Refining a minibinder against a Schizophyllum commune protein

The surface covered by this binder was a mostly helical, mostly nonpolar patch, with small alanines set among larger side chains and positively charged arginines at its margins. It belonged to a protein from the fungus Schizophyllum commune, listed simply as "expressed protein", and the sequence used may be just one domain of it.

Target sequence: MFDMEEVARVATYALDRCGVLSDMRKIALCVRHALSREWALEALKNVCSRAQAVSVEEAKGMGAEMTALVAQVRERFICNGREESTLEEIVRNVMLQ

Starting binder sequence: MKKKEIREALKVVKKLDKLLNKYVKEIKKTETNPGEYEKYMKAARKAFRLLEAIKEELEKNLN

The 63-residue minibinder laid two helices across this patch. Every structure and binding outcome here is a prediction, with no laboratory measurement behind it. In each round, a script made one or more replacements in the current lead, meaning the best design up to that point, and the variant was compared with that lead.

1. When it came to E57P, predicted binding got much worse. Glu57, in the binder's second helix, had rested against target Leu21 and formed a salt bridge with target Arg25. With proline there, the binder could not be placed reliably on the target. Proline both removes the charge and disrupts helical hydrogen bonding, and either could have hurt.

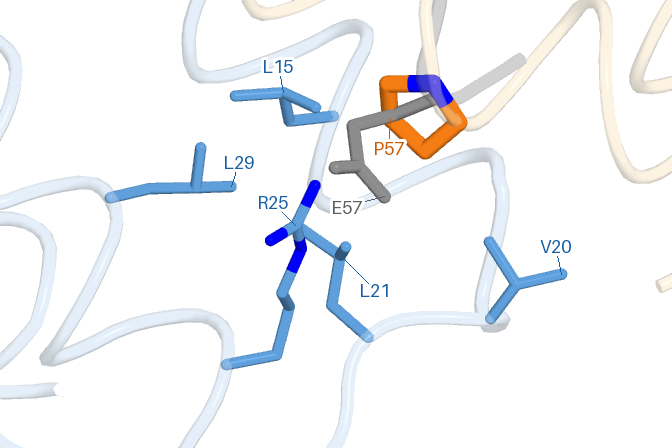
E57P near target Leu21 and Arg25, with the old side chain in gray, the new one in orange and target residues in blue. Here and below, any dashes link polar atoms that lie close in one sampled model; the description keeps to bonds found in a majority of the models.

2. The L19T variant's predicted affinity rose above that of the current lead. Leu19, in the binder's first helix, had leaned on Phe2 in a target loop, whereas the smaller, more polar threonine made no lasting contact. The contacts did not explain the gain. L19T was carried forward.

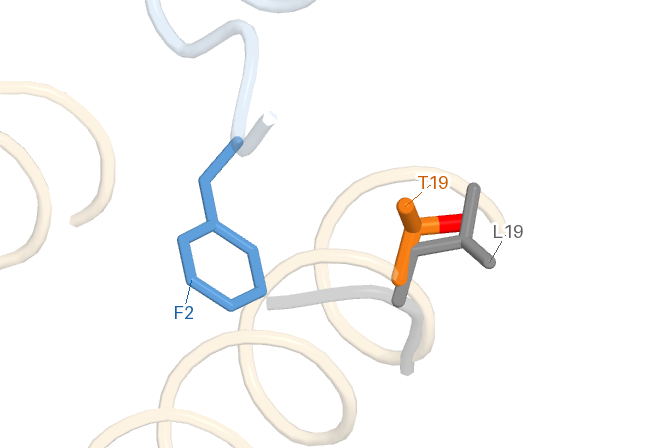
L19T beside target Phe2.

3. For A47S+L50E, the computed binding verdict was strongly unfavorable. In the binder's second helix, Ala47 had only grazed target Val7, while Leu50 had nestled among target Ala8, His33 and Leu35. No dependable bound arrangement emerged. Burying a negative charge in the leucine's place was a plausible cause, though the serine could have contributed.

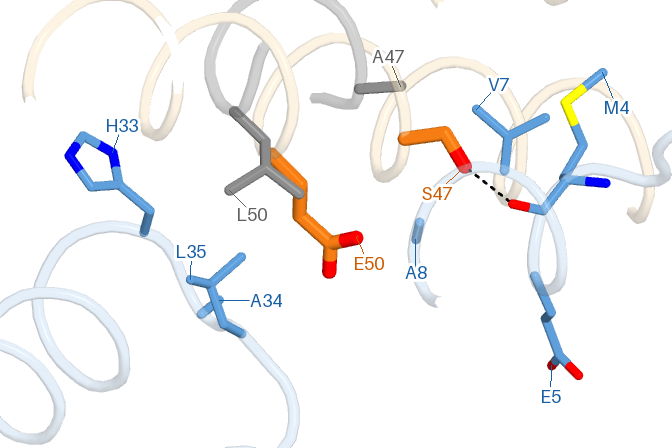
A47S+L50E with target Met4, Val7, Ala8, His33 and Leu35.

4. The predicted change in binding for Y23F was a large decrease. Tyr23, in the binder's first helix, had lain against target Phe2 and Met4, and the variant's position on the target became uncertain. Phenylalanine keeps the ring and lacks only the hydroxyl, which suggested that this group mattered, although the contacts did not show how.

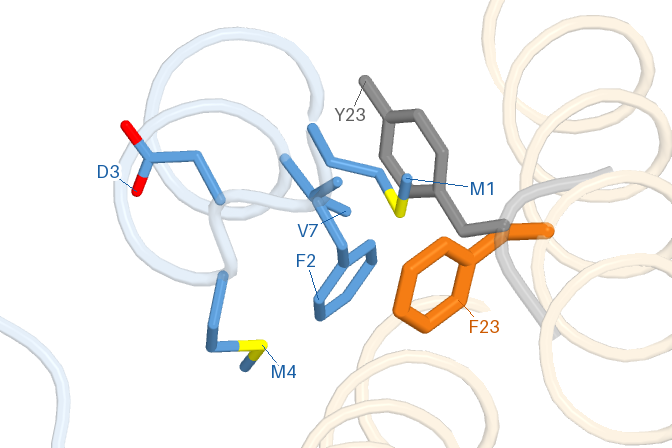
Y23F with target Phe2, Asp3 and Met4.

5. With K2L+K46R, modelled binding stayed about where it was. Binder Lys2, in a loop, had brushed target Cys18, Gly19 and Val20, and leucine held no steady contact. At position 46 in the binder's second helix, arginine kept both the positive charge and the faint touch on target His33 and Ala34. Neither replacement was kept.

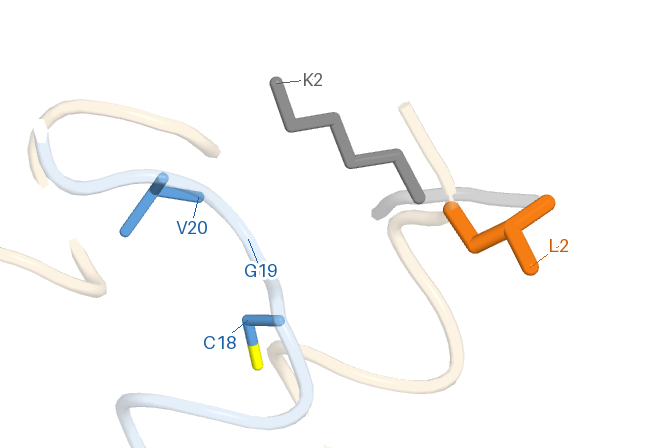
K2L near target Cys18, Gly19 and Val20.

6. The N61F variant's expected affinity sank far below that of the current lead. Asn61, near the end of the binder's second helix, had sat against target Val20, and phenylalanine did the same. A bulky ring may have been hard to accommodate at this edge, but the unchanged contact left the loss unexplained.

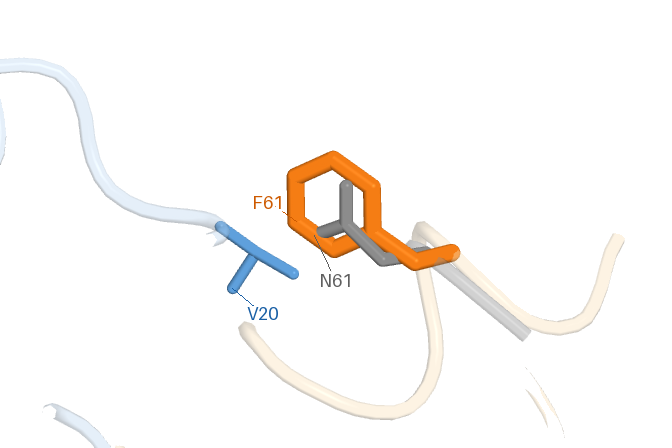
N61F beside target Val20.

7. For E5Y+L20F, the predicted verdict on binding was strongly unfavorable. In the binder's first helix, Glu5 had skimmed target Arg17 and Cys18, and Leu20 had pressed on target Met4. The variant had no trustworthy placement. Either new aromatic ring might have crowded the interface, and their effects could not be separated.

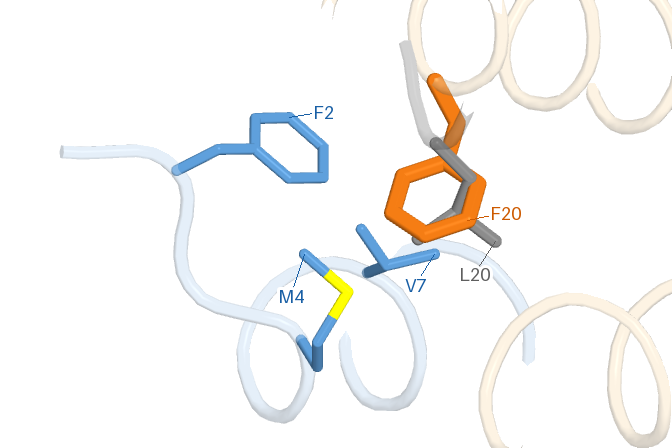
L20F with target Phe2, Met4 and Val7.

8. The computed change in binding for E5K+T19M was an increase. Where glutamate had made only glancing contact, binder Lys5 settled against target Cys18, despite bringing a positive charge close to target Arg17. Binder Met19 regained the contact with target Phe2 that threonine had lacked. Added packing from these long, flexible side chains may have outweighed the repulsion, but neither could be credited alone. Both entered the current lead.

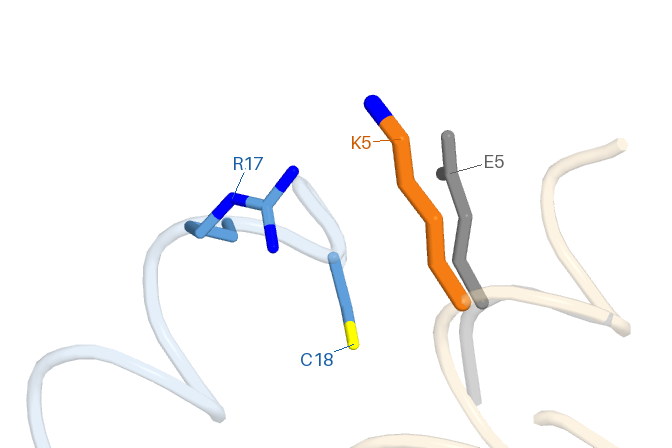
E5K beside target Arg17 and Cys18.

9. When it came to V12M+L50H, predicted binding got much worse. Binder Val12, in the first helix, had covered target Ala14, and binder Leu50 had met target Ala8, His33 and Leu35. The complex could no longer be modelled with confidence. As in round 3, a more polar residue at position 50 accompanied a steep loss, though the longer methionine might also have been responsible.

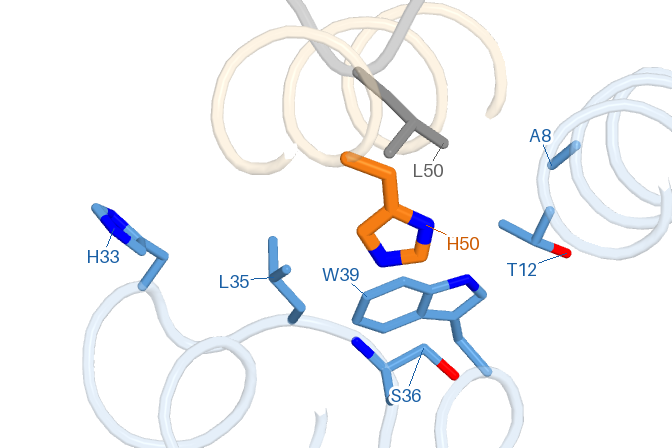
L50H among target Ala8, Thr12, His33, Leu35 and Trp39.

10. The A53D variant's predicted affinity stayed roughly level with that of the current lead. Ala53, in the binder's second helix, had touched target His33. Aspartate kept that contact, hydrogen-bonded to the histidine and formed a salt bridge with target Arg32, while binder Leu20 picked up target Phe2. The cost of stripping water from charged groups may have offset these additions. A53D was not retained.

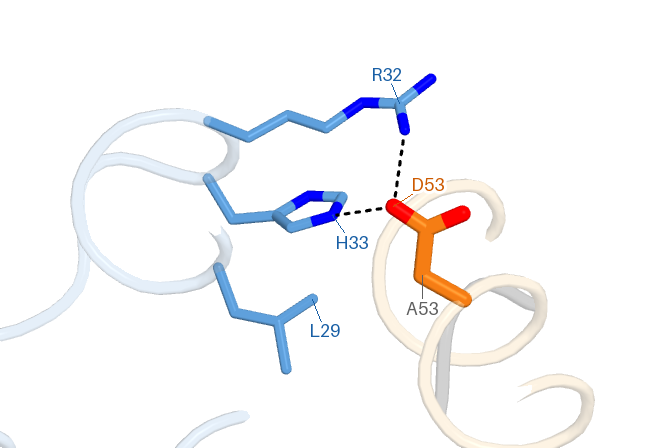
A53D with target Leu29, Arg32 and His33.

11. For R49Y, the modelled binding verdict was neutral. Arg49, in the binder's second helix, had scarcely reached target His33, whereas tyrosine lay against it. As in the previous round, extra contact with this histidine seemed to be worth little, and the current lead stood.

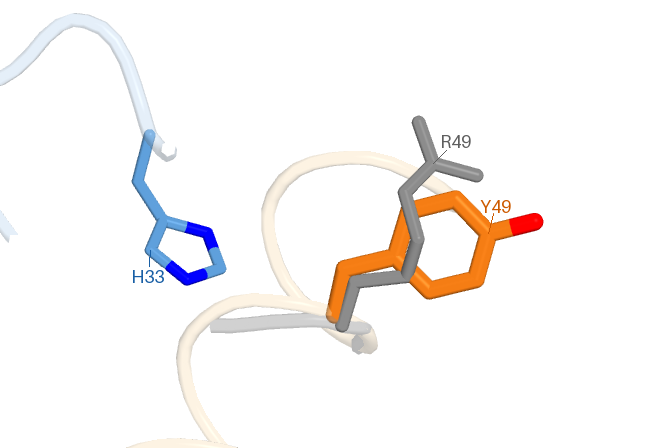
R49Y beside target His33.

12. The expected change in binding for L16F was a large decrease. Leu16, in the binder's first helix, had fitted against target Val7, Val10 and Ala11, and phenylalanine left the binder without a convincing docked position. Both residues are hydrophobic, so shape was the likelier problem: a broad, rigid ring may not have fitted between the helices.

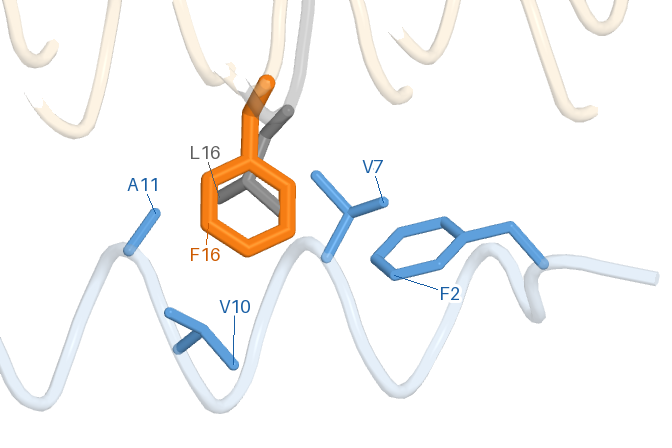
L16F with target Phe2, Val7, Val10 and Ala11.

13. With A47M, predicted binding got better. Ala47, in the binder's second helix, had only just reached target Met4 and Val7, while methionine packed against both and against target Ala8. Elsewhere, binder Leu20 gained contact with target Phe2, and binder Leu51 lost contact with target Val7. The longer, pliable side chain probably filled nonpolar space that alanine had left open. A47M joined the current lead.

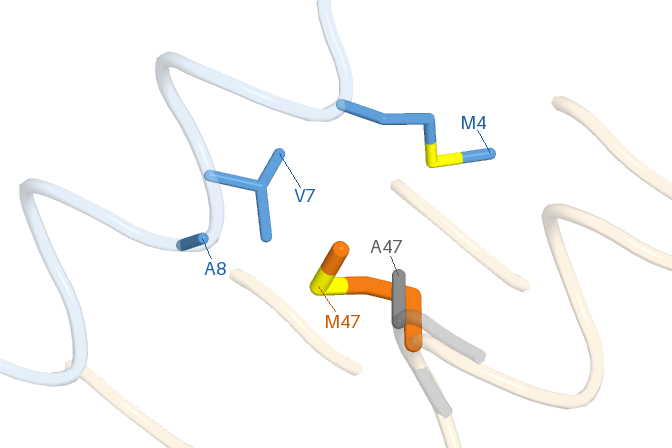
A47M with target Met4, Val7 and Ala8.

14. The E57A variant's computed affinity fell far below that of the current lead. Binder Glu57's packing and its salt bridge to target Arg25 gave way to faint contacts with target Leu15, Val20 and Leu21. Binder Lys60 no longer sat near the like charge of Arg25, but that did not compensate. Because alanine suits helices, this result pointed to the glutamate side chain more clearly than proline had.

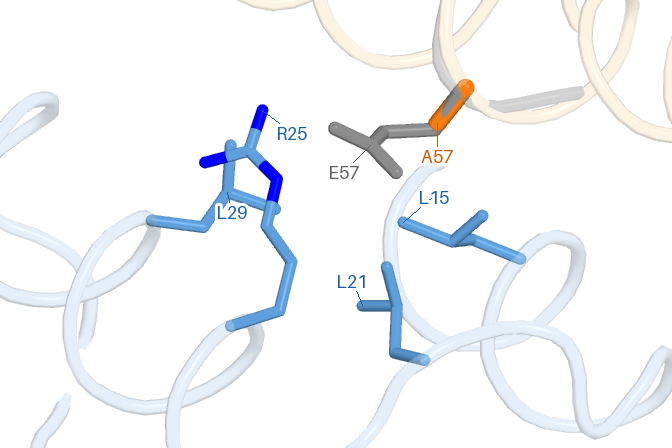
E57A with target Leu15, Leu21, Arg25 and Leu29.

15. For N33S, the predicted binding verdict was neutral. Binder Asn33 lay in the loop between the helices, and neither it nor serine made sustained contact with the target. Exchanging small polar residues there presumably left the interface alone, and the replacement was dropped.

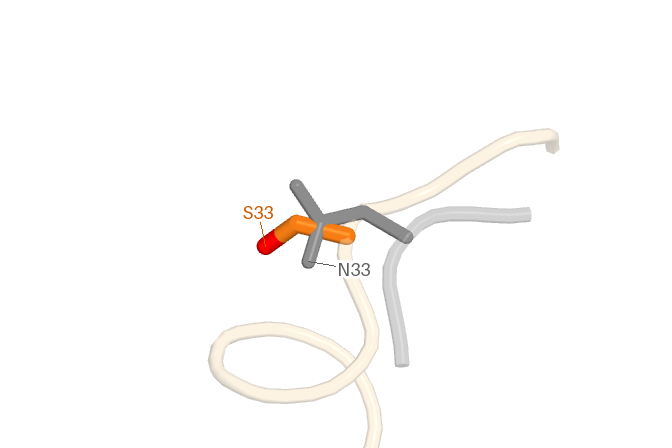
N33S, with no target residue close enough to be drawn.

16. The modelled change in binding for K2Q was essentially nil. In the current lead, binder Lys2 had no stable target contact. Glutamine hydrogen-bonded to the backbone of target Cys18 and rested on target Val20, but contacts from a potentially mobile chain end may have been too easily broken to help. It was not carried forward.

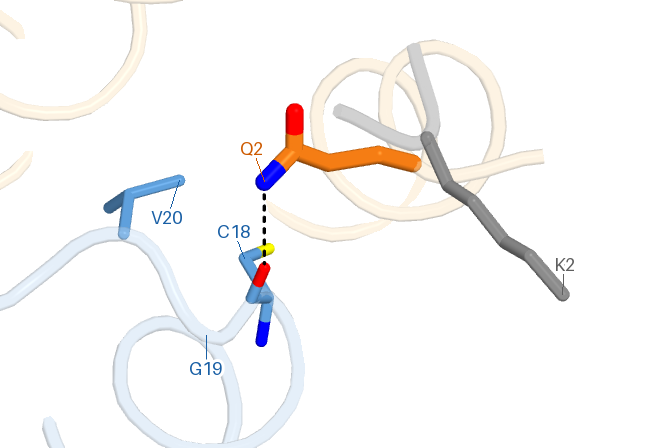
K2Q near target Cys18, Gly19 and Val20.

17. When it came to N61G, predicted binding stayed about where it was. Removing binder Asn61's side chain reduced its contact with target Val20 to a light touch. Together with round 6, this suggested a position that contributed little but could be upset by bulk. The current lead kept its asparagine.

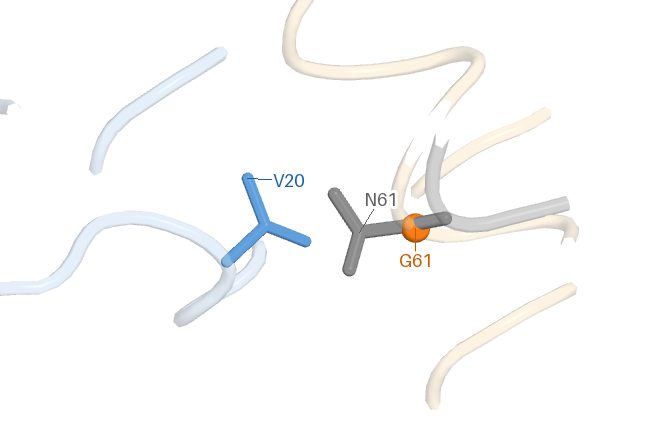
N61G beside target Val20.

18. The K22R variant's expected affinity remained about level with that of the current lead. At position 22 in the binder's first helix, neither lysine nor arginine engaged the target consistently. With the charge also preserved, the target probably saw little difference, and the replacement was not adopted.

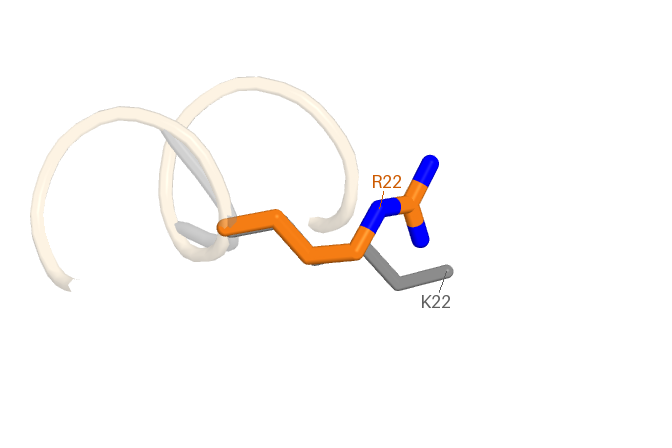
K22R, with no target residue near enough to be shown.

The best design overall was the one from round 13, with predicted binding far better than the starting design's. It differed from the start by E5K+L19M+A47M, position 19 having passed through threonine on the way.

Final binder sequence: MKKKKIREALKVVKKLDKMLNKYVKEIKKTETNPGEYEKYMKAARKMFRLLEAIKEELEKNLN

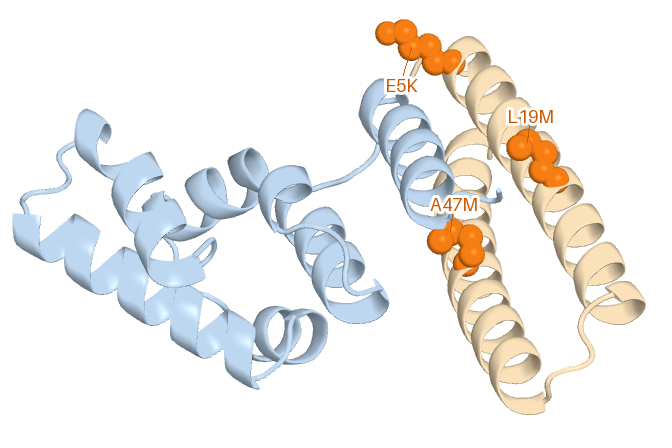
The final complex, with the target in pale blue, the binder in pale orange and the side chains of E5K+L19M+A47M as orange spheres.

For this target, the predictions favored a closely fitted nonpolar face spread over both binder helices. On the first, Ile6 met target Cys18 and Val20, Ala9 and Val12 covered target Ala14, and Leu16 fitted against target Val7, Val10 and Ala11. Binder Met19, Leu20 and Tyr23 gathered around target Phe2, with the last two also reaching target Met4. Leucine at 16 and tyrosine at 23 were each strongly preferred to phenylalanine. Position 19 was more permissive, and its methionine was favored only as tested, together with Lys5.

On the binder's second helix, the predictions favored a long, flexible hydrophobic side chain at 47, reaching target Met4, Val7 and Ala8, and a glutamate at 57 to pair with target Arg25. Binder Leu50, Ile54 and Leu58 continued the nonpolar face across target Leu35, Ala11 and Leu15.

The predictions argued against giving up binder Glu57 or placing phenylalanine at binder positions 16, 23 or 61. Polar residues at 50 and a ring at 20 also looked risky, although that evidence came only from paired replacements. Extra contacts from binder positions 2, 49 and 53 brought no clear predicted benefit. The clearest case of new contacts accompanying a predicted gain came from extending the nonpolar core at position 47.